Sequential Mutation of a Minibinder against an SRPBCC Family Protein from *Pedobacter*

The target was an SRPBCC family protein from an unclassified *Pedobacter*; the sequence used may be one domain of it.

Target sequence: MKTVESIKRTLTLNAPKEKVWEVLTKDEYTREWYKEFSEGSHAKSDWREGSKITFQDLSGQGIIGVITVLQPHEHLEFRYNGILNKGVEDFESEEAVAVKGFKELYLIKETDGVCTLKIESDMNEEYVQMMEEAWDRALKVLKTLAEG

Starting binder, the first running best: MEEELDSFEELARAMVEAMRRGRPPPLFLFWARVLLASLRDRAENSEDPEERERKLRAYEELKRAFAEYVRREREQ

Predicted structure:
């Protein structure tokens, strides 16, 4: 029995929402905090609502999704539908089906020059504990980049 | 809880066996990298010396198996 859990984190960032958005979406920033999940992790996308987005690591393994919400400086959301293995897209295997419909969202709210960043990420219960630790490592880097 | 402290070691052992004796699923290498990071973090930061030693041993074994598997995949 596989149960989906939602990893939830909230950060206070002493930075304007425009900078927080850049840290979430620009390759030069995302590579720095994504690597806390897996070495060489990076995103590829046109960064438009409805566009494909892929994330893959140094091994060429990763996940494929669609950007379901893109509201600059406010709301970024992905929905996953497949996996990557060495550049080959896979939408049909048991592993691909297992991530179908998983969501990852980021909500930014700014008050008086300080942002609250809310993150929710769906994860298979089997991997939740190690992924929570990975998120905690990644979010320390994210905070440094945003405030830096 | 004691079971939570051992779960990473059990998962690491299972991953090592899968890499050396069978064909792990494609995302298995991603999950292994995430687990390696958790093992390293705990090996460096746990307050319990015996836990640090167990986590380091699991880390090194998984890292070796991972490297061997990736090497074999390249040669195929």
């Amino acid at each position: 029995m596989k149960t989906v859990e939602s990893i939830k984190r909230t950060l206070t960032l002493n930075a304007p929402k425009e900078k927080v958005w850049e840290v979430l979406t620009k390759d030069e920033y995302t590579r720095e905090w994504y690597k806390e999940f897996s070495e060489g992790s990076h995103a590829k996308s046109d960064w438009r609502e409805g566009s494909k987005i892929t994330f893959q690591d140094l091994s060429g393994q990763g996940i494929i999704g669609v950007i379901t919400v893109l509201q600059p400086h406010e709301h970024l959301e992905f929905r996953y539908n497949g996996i990557l293995n060495k550049g080959v897209e896979d939408f049909e295997s048991e592993e691909a089906v297992a991530v179908k419909g998983f969501k990852e969202l980021y909500l930014i709210k700014e008050t008086d020059g300080v942002c609250t960043l809310k993150i929710e990420s769906d994860m298979n219960e089997e991997y939740v504990q190690m992924m929570e630790e990975a998120w905690d490592r990644a979010l320390k880097v994210l905070k440094t980049l945003a405030e830096g | 809880m004691e079971e939570e402290l051992d779960s990473f070691e059990e998962l690491a052992r299972a991953m090592v066996e899968a890499m050396r004796r069978g064909r792990p699923p494609p995302l298995f290498l991603f999950w292994a990298r995430v687990l390696l990071a958790s093992l390293r973090d705990r090996a460096e930061n746990s307050e319990d010396p015996e836990e640090r030693e167990r986590k380091l041993r699991a880390y090194e074994e998984l890292k070796r198996a991972f490297a061997e598997y990736v090497r074999r995949e390249r040669e195929q």

Every structure and every binding effect described here was computed, not measured.

1. The first variant, L29V/E73A, altered two binder helices. On helix 2, Leu29 lay against the target's Ser59 and Gln61, and its backbone hydrogen-bonded to Gln61. On helix 3, Glu73 formed a salt bridge with the target's Lys86. The thing to know about L29V/E73A is that it was predicted to weaken the interaction with the target, so the starting design was kept. Val29 touched only Gln61, and Ala73 was left with marginal contact to Lys86. Alanine has no charge to pair with lysine, which probably contributed, though the two mutations were not separated.

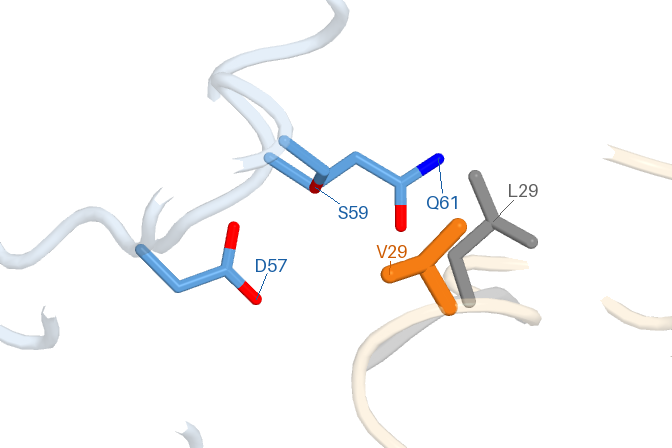
Close-up of L29V, with the old side chain in gray, the new one in orange and the target's Asp57, Ser59 and Gln61 in blue. Here and below, any dashes link polar atoms that lie close in one sampled model; some don't hold up in repeat predictions, and the text doesn't count them.

2. The variant V34P/S38D changed two helix 2 residues. Val34 sat against the target's Met130 and Met131, and Ser38 hydrogen-bonded to the target's Glu133. Engineered into the running best, the V34P/S38D mutations were predicted to loosen binding greatly, and they were dropped. The model gave no reliable placement for this variant, so its contacts cannot be read. Proline tends to disrupt helices, and Asp38 would bring negative charge towards Glu133; either could have contributed.

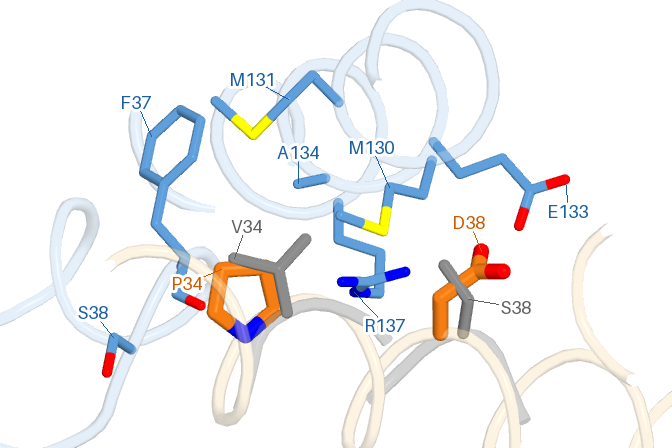
Close-up of V34P/S38D laid onto the earlier design's pose, with the target's Phe37, Ser38, Met130, Met131, Glu133, Ala134 and Arg137.

3. The variant S38T returned to the helix 2 residue whose side chain hydrogen-bonded to the target's Glu133. Predicted affinity annotation (S38T): improvement over the running best. Thr38 was therefore carried forward. It rested against Glu133 and hydrogen-bonded to the target's Arg137 instead. Threonine keeps serine's hydroxyl and adds a methyl group, which probably allowed both contacts.

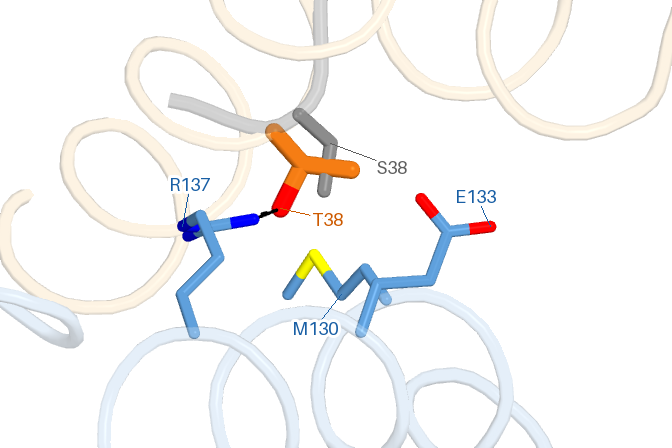
Close-up of S38T with the target's Met130, Glu133 and Arg137.

4. The variant P26V lay near the start of helix 2, where Pro26 made only slight contact with the target's Gln61, Asn85 and Glu95. Per the modelling, P26V appeared to be neutral, and the running best kept Pro26. Val26 reached the target's Ile83 and Asn85, and its backbone hydrogen-bonded to Glu95. These added contacts did not translate into a predicted gain, and the contacts themselves do not explain why.

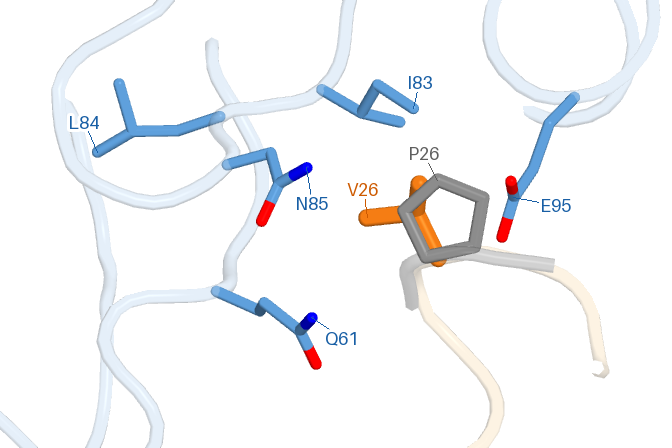
Close-up of P26V with the target's Gln61, Ile83, Leu84, Asn85 and Glu95.

5. The variant L29Q replaced the helix 2 leucine that lay against the target's Gln61 and hydrogen-bonded to it through its backbone. Scoring L29Q suggested unchanged binding to the target, again only as a prediction, and Leu29 was retained. Gln29 touched Ser59 and Gln61 and kept the backbone hydrogen bond. The neighbouring target residues are polar, which may be why a polar side chain was tolerated here.

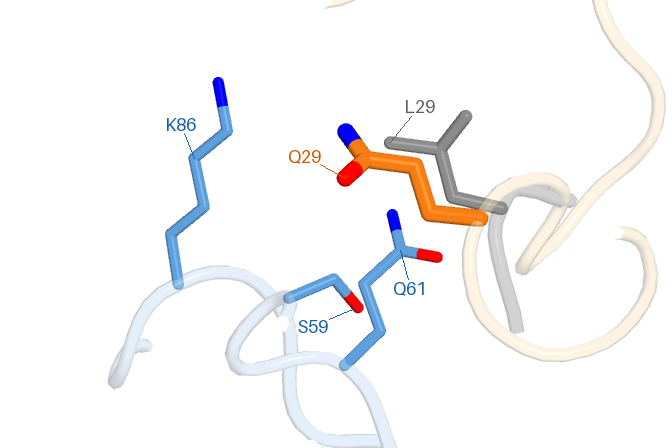
Close-up of L29Q with the target's Ser59, Gln61 and Lys86.

6. The variant S7A/M15I changed helix 1. Ser7 hydrogen-bonded to the target's Gln129, whereas Met15 only grazed the target's Tyr127. The thing to know about S7A/M15I is that it was predicted to weaken the interaction with the target, and it was not carried forward. Ala7 made only slight contact with Gln129, and Ile15 had no steady contact. Elsewhere, Phe30 lost its contact with Asp57, and the backbone hydrogen bonds from Leu29 and Phe30 to Gln61 disappeared. Alanine's side chain cannot hydrogen-bond, a likely part of the decline, although M15I was not tested separately.

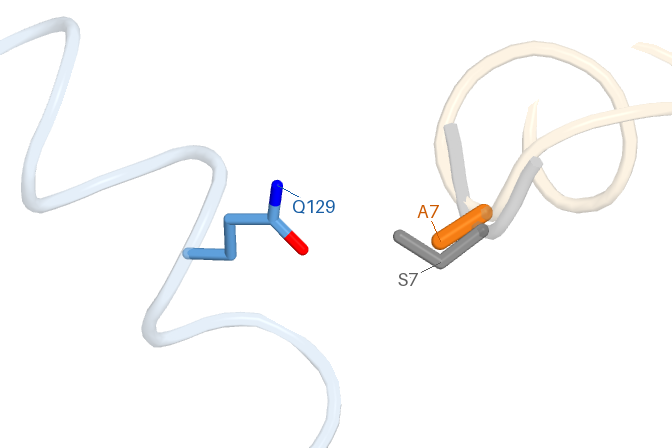
Close-up of S7A with the target's Gln129.

7. The variant S7F/L35Q paired Ser7, hydrogen-bonded to the target's Gln129, with Leu35 on helix 2, which lay against the target's Met130. Engineered into the running best, the S7F/L35Q mutations were predicted to loosen binding to the target, and the running best stood. Phe7 covered Gln129 without a hydrogen bond, while Gln35 still touched Met130. The phenyl ring cannot replace serine's polar interaction, which may have mattered, but the pair leaves the cause unresolved.

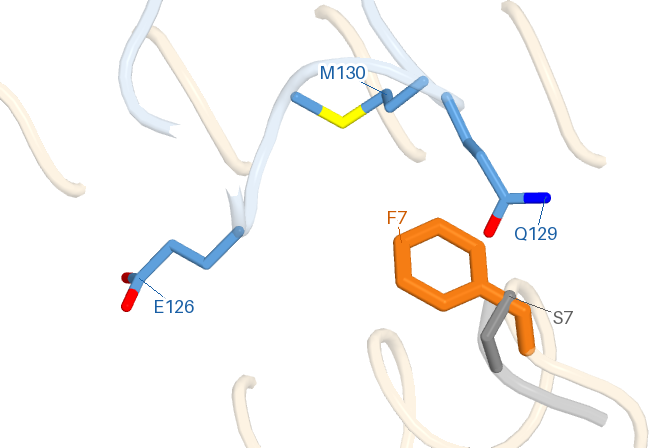
Close-up of S7F with the target's Glu126, Gln129 and Met130.

8. The variant L27V/F30R altered two helix 2 residues. Leu27 filled space beside the target's Gln61, Gly62 and Ile83; Phe30 lay against Ser38 and Asp57, with a backbone hydrogen bond to Gln61. Predicted affinity annotation (L27V/F30R): a large decline from the running best, which was left unchanged. Val27 touched Ile83 and Glu95, while Arg30 lay against Ile63. A charged arginine is poorly suited to a hydrophobic isoleucine, a plausible contribution that this pair cannot isolate.

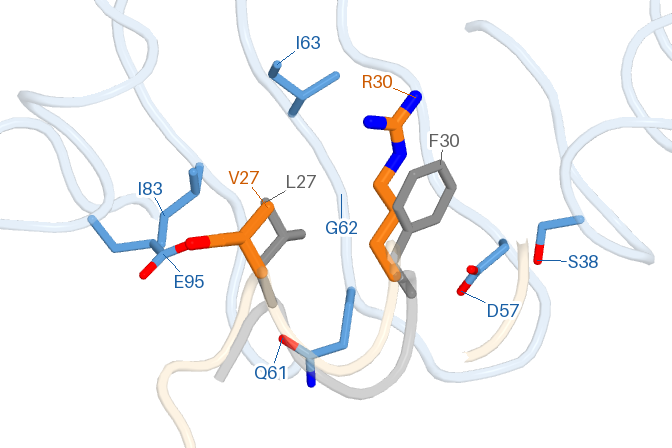
Close-up of L27V/F30R with the target's Ser38, Asp57, Gln61, Gly62, Ile63, Ile83 and Glu95.

9. The variant A18R placed a long, positively charged side chain on helix 1, where Ala18 had no steady contact with the target. Per the modelling, A18R appeared to be neutral, and Ala18 was kept. Arg18 found no steady contact either. The position probably lies too far from the target for its side chain to matter much.

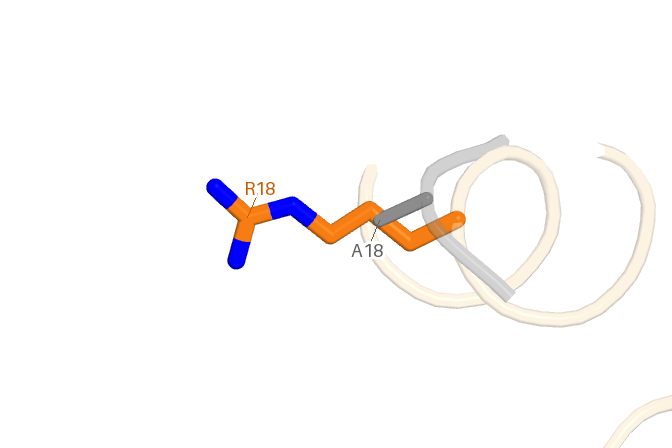
Close-up of A18R, where no target residue is close enough to be drawn.

10. The variant S7Y/V34W enlarged two side chains: Ser7, hydrogen-bonded to the target's Gln129, and Val34, set against the target's Met130 and Met131. Scoring S7Y/V34W suggested much poorer predicted binding to the target, and neither mutation was retained. No reliable pose was obtained, so the new contacts are unknown. The added bulk may not have fitted, but which position was responsible remains open.

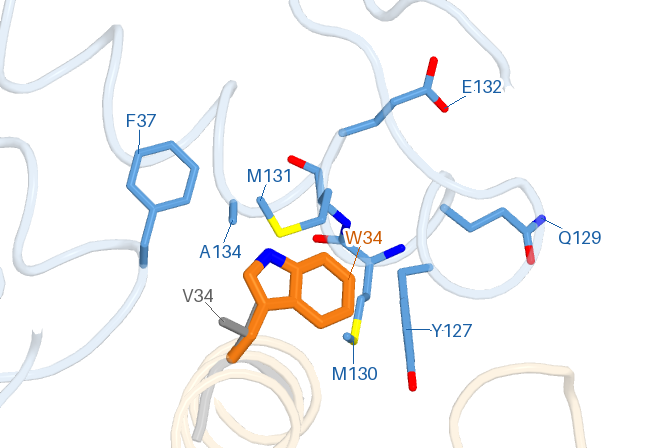
Close-up of V34W laid onto the earlier design's pose, with the target's Phe37, Tyr127, Gln129, Met130, Met131, Glu132 and Ala134.

11. The variant F8S/W31I reduced two aromatic residues. Phe8 on helix 1 touched the target's Gln129, Met130 and Glu133; Trp31 on helix 2 lay against Met123, Tyr127, Met130 and Met131. The thing to know about F8S/W31I is that it was predicted to weaken the interaction with the target severely, and the running best remained in place. Ser8 had no steady contact, whereas Ile31 still touched all four of tryptophan's neighbours. The binder also shifted, and Leu27 left Gln61, Gly62 and Ile83. Loss of Phe8's hydrophobic surface is a likely factor, though not an isolated one.

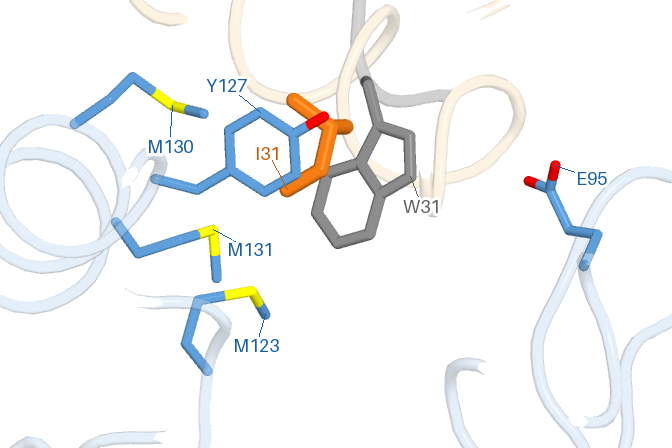
Close-up of W31I with the target's Glu95, Met123, Tyr127, Met130 and Met131.

12. The variant F8I/W31F revisited the same two residues, Phe8 against Gln129, Met130 and Glu133, and Trp31 against Met123, Tyr127, Met130 and Met131. Engineered into the running best, the F8I/W31F mutations were predicted to preserve binding to the target; they were not carried forward. Ile8 kept Gln129 and Met130, and Phe31 kept all four contacts. Both replacements remained hydrophobic, which probably explains the tolerance, even though Leu29 lost its contacts with Gln61.

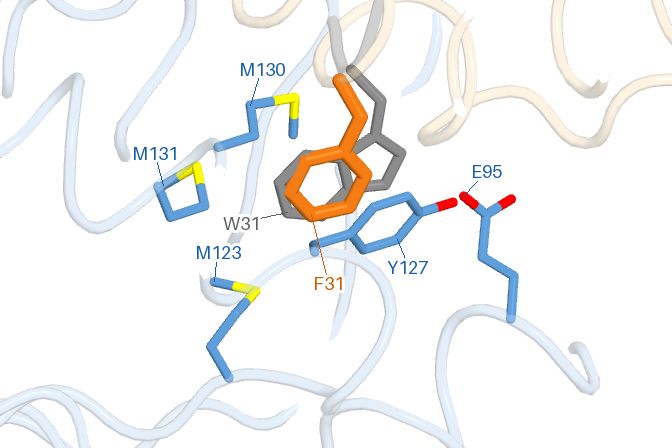
Close-up of W31F with the target's Glu95, Met123, Tyr127, Met130 and Met131.

13. The variant D41G removed a helix 2 side chain that lay against the target's Arg137 but also sat near the like-charged Glu133. Predicted affinity annotation (D41G): decline from the running best, which kept Asp41. Gly41 had no steady contact with the target. Losing a negative charge beside Arg137 probably outweighed any relief from Glu133.

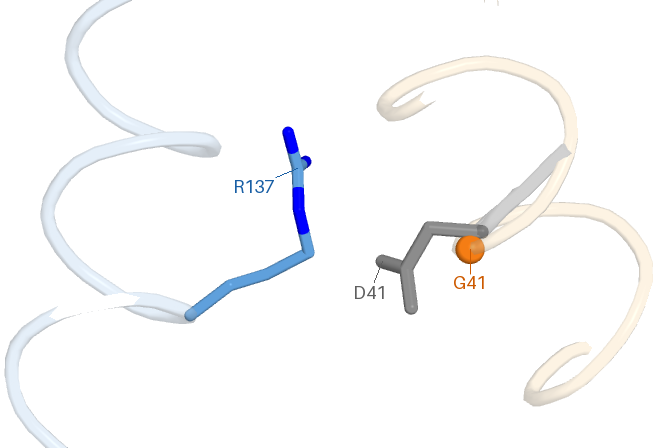
Close-up of D41G with the target's Arg137.

14. The variant F30I/A37N changed helix 2 at Phe30, which lay against the target's Ser38 and Asp57 and hydrogen-bonded to Gln61 through its backbone, and at Ala37, which made slight contact with Glu36 and Arg137. Per the modelling, F30I/A37N appeared to boost binding, and both mutations joined Thr38 in the new running best. Ile30 moved onto Gln61 and Gly62, while the side chain of Asn37 hydrogen-bonded to the backbone of the target's Phe37. That new polar contact, unavailable to alanine, may have helped, but the contributions were not separated.

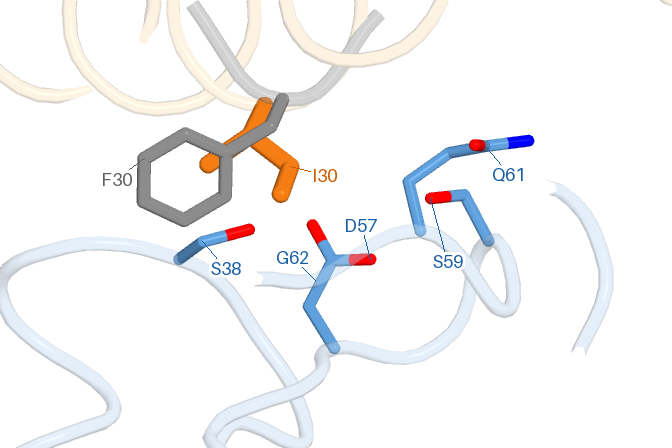
Close-up of F30I with the target's Ser38, Asp57, Ser59, Gln61 and Gly62.

15. The variant S7Q/R42H altered two polar contacts: Ser7's hydrogen bond to the target's Gln129, and the salt bridge from Arg42 on helix 2 to Glu133. Scoring S7Q/R42H suggested poorer predicted binding to the target, so both original residues stayed. Gln7 kept the hydrogen bond, and His42 hydrogen-bonded to Glu133. Histidine is less reliably charged than arginine, which may have weakened the pairing with glutamate, although S7Q could also have contributed.

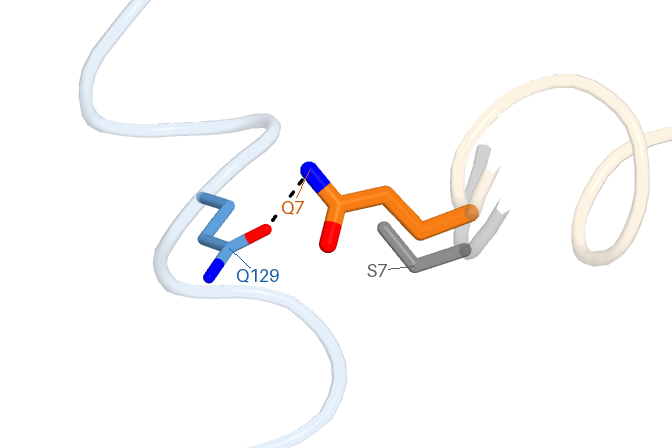
Close-up of S7Q with the target's Gln129.

16. The variant V34F/R42L changed Val34, now in contact with the target's Phe37, Met130 and Met131, and Arg42, still paired with Glu133. The thing to know about V34F/R42L is that it was predicted to weaken the interaction with the target greatly, and it was set aside. Phe34 kept its neighbours and added Ser38, while Leu42 hardly met Glu133. Leucine cannot form the lost salt bridge, a probable contribution; the contacts at position 34 reveal no clear fault.

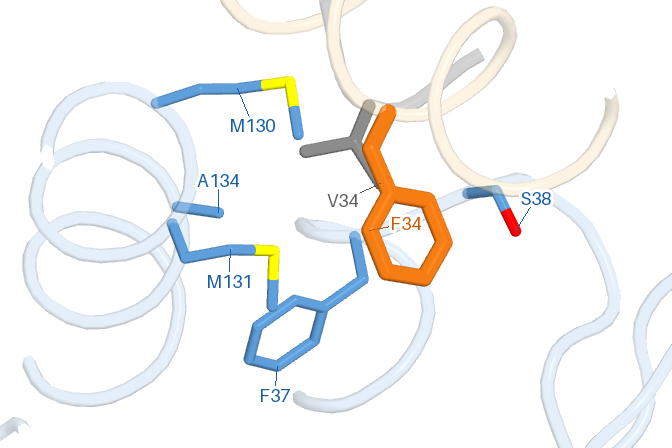
Close-up of V34F with the target's Phe37, Ser38, Met130, Met131 and Ala134.

17. The variant P26V/L35A changed Pro26, now against the target's Ile83 and Asn85, and Leu35, against Met130. Engineered into the running best, the P26V/L35A mutations were predicted to tighten binding to the target, and both were carried forward. Val26 added contact with Glu95, while Ala35 largely gave up Met130. Elsewhere, Asp6 and the backbone of Ser7 gained hydrogen bonds to Gln129. P26V had been neutral in an earlier background, so the gain may depend on L35A or on the changed surroundings; the contacts do not settle it.

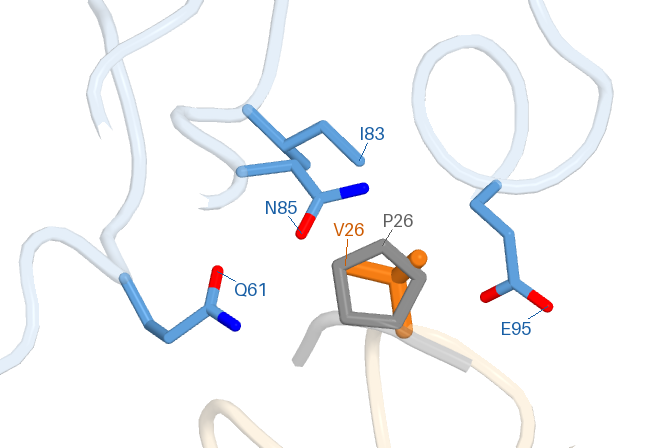
Close-up of P26V with the target's Gln61, Ile83, Asn85 and Glu95.

This last running best was the best design overall. It carried P26V, F30I, L35A, A37N and S38T, and its predicted binding was far better than that of the starting design.

Final binder: MEEELDSFEELARAMVEAMRRGRPPVLFLIWARVALNTLRDRAENSEDPEERERKLRAYEELKRAFAEYVRREREQ

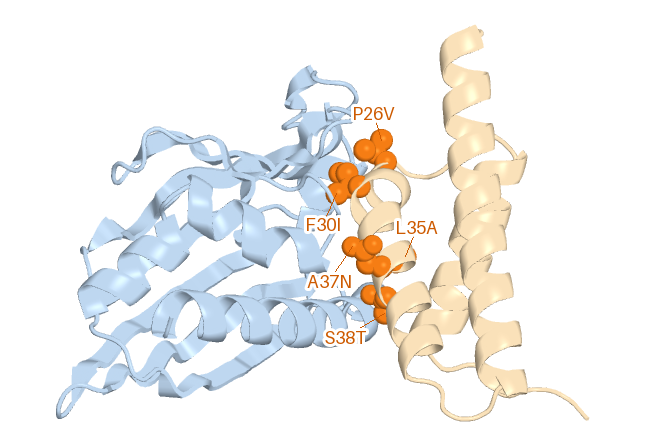
The whole final complex, with the target in pale blue, the binder in pale orange and the side chains that differ from the start as orange spheres.

Taken together, the predictions favor a binder whose helix 2 presents a hydrophobic face edged with polar and charged groups. At position 31, a large aromatic residue suits the target's Met123, Tyr127, Met130 and Met131; tryptophan and phenylalanine both served. Position 8 favors a hydrophobic side chain, with serine suspect. Valine is the safest choice at position 34, since proline, tryptophan and phenylalanine all appeared in strongly declining pairs. Isoleucine at position 30 accompanied a gain, whereas arginine accompanied a large loss.

The polar edge appears to need more specific matches. Threonine at position 38 was favored on its own, and Asp41 beside Arg137 was worth keeping. Arg42 is the preferred partner for Glu133, and Glu73 suits Lys86, though their replacements were tested only in pairs. Ser7 is best retained near Gln129, with the same reservation. Asn37 offers a hydrogen bond to the backbone of Phe37. Positions 18 and 29 tolerated single changes, and position 35 may not need a large side chain. The main things to avoid are helix-breaking or bulky residues at position 34, charge facing hydrophobic target surface, and loss of the charged partners around Glu133 and Arg137.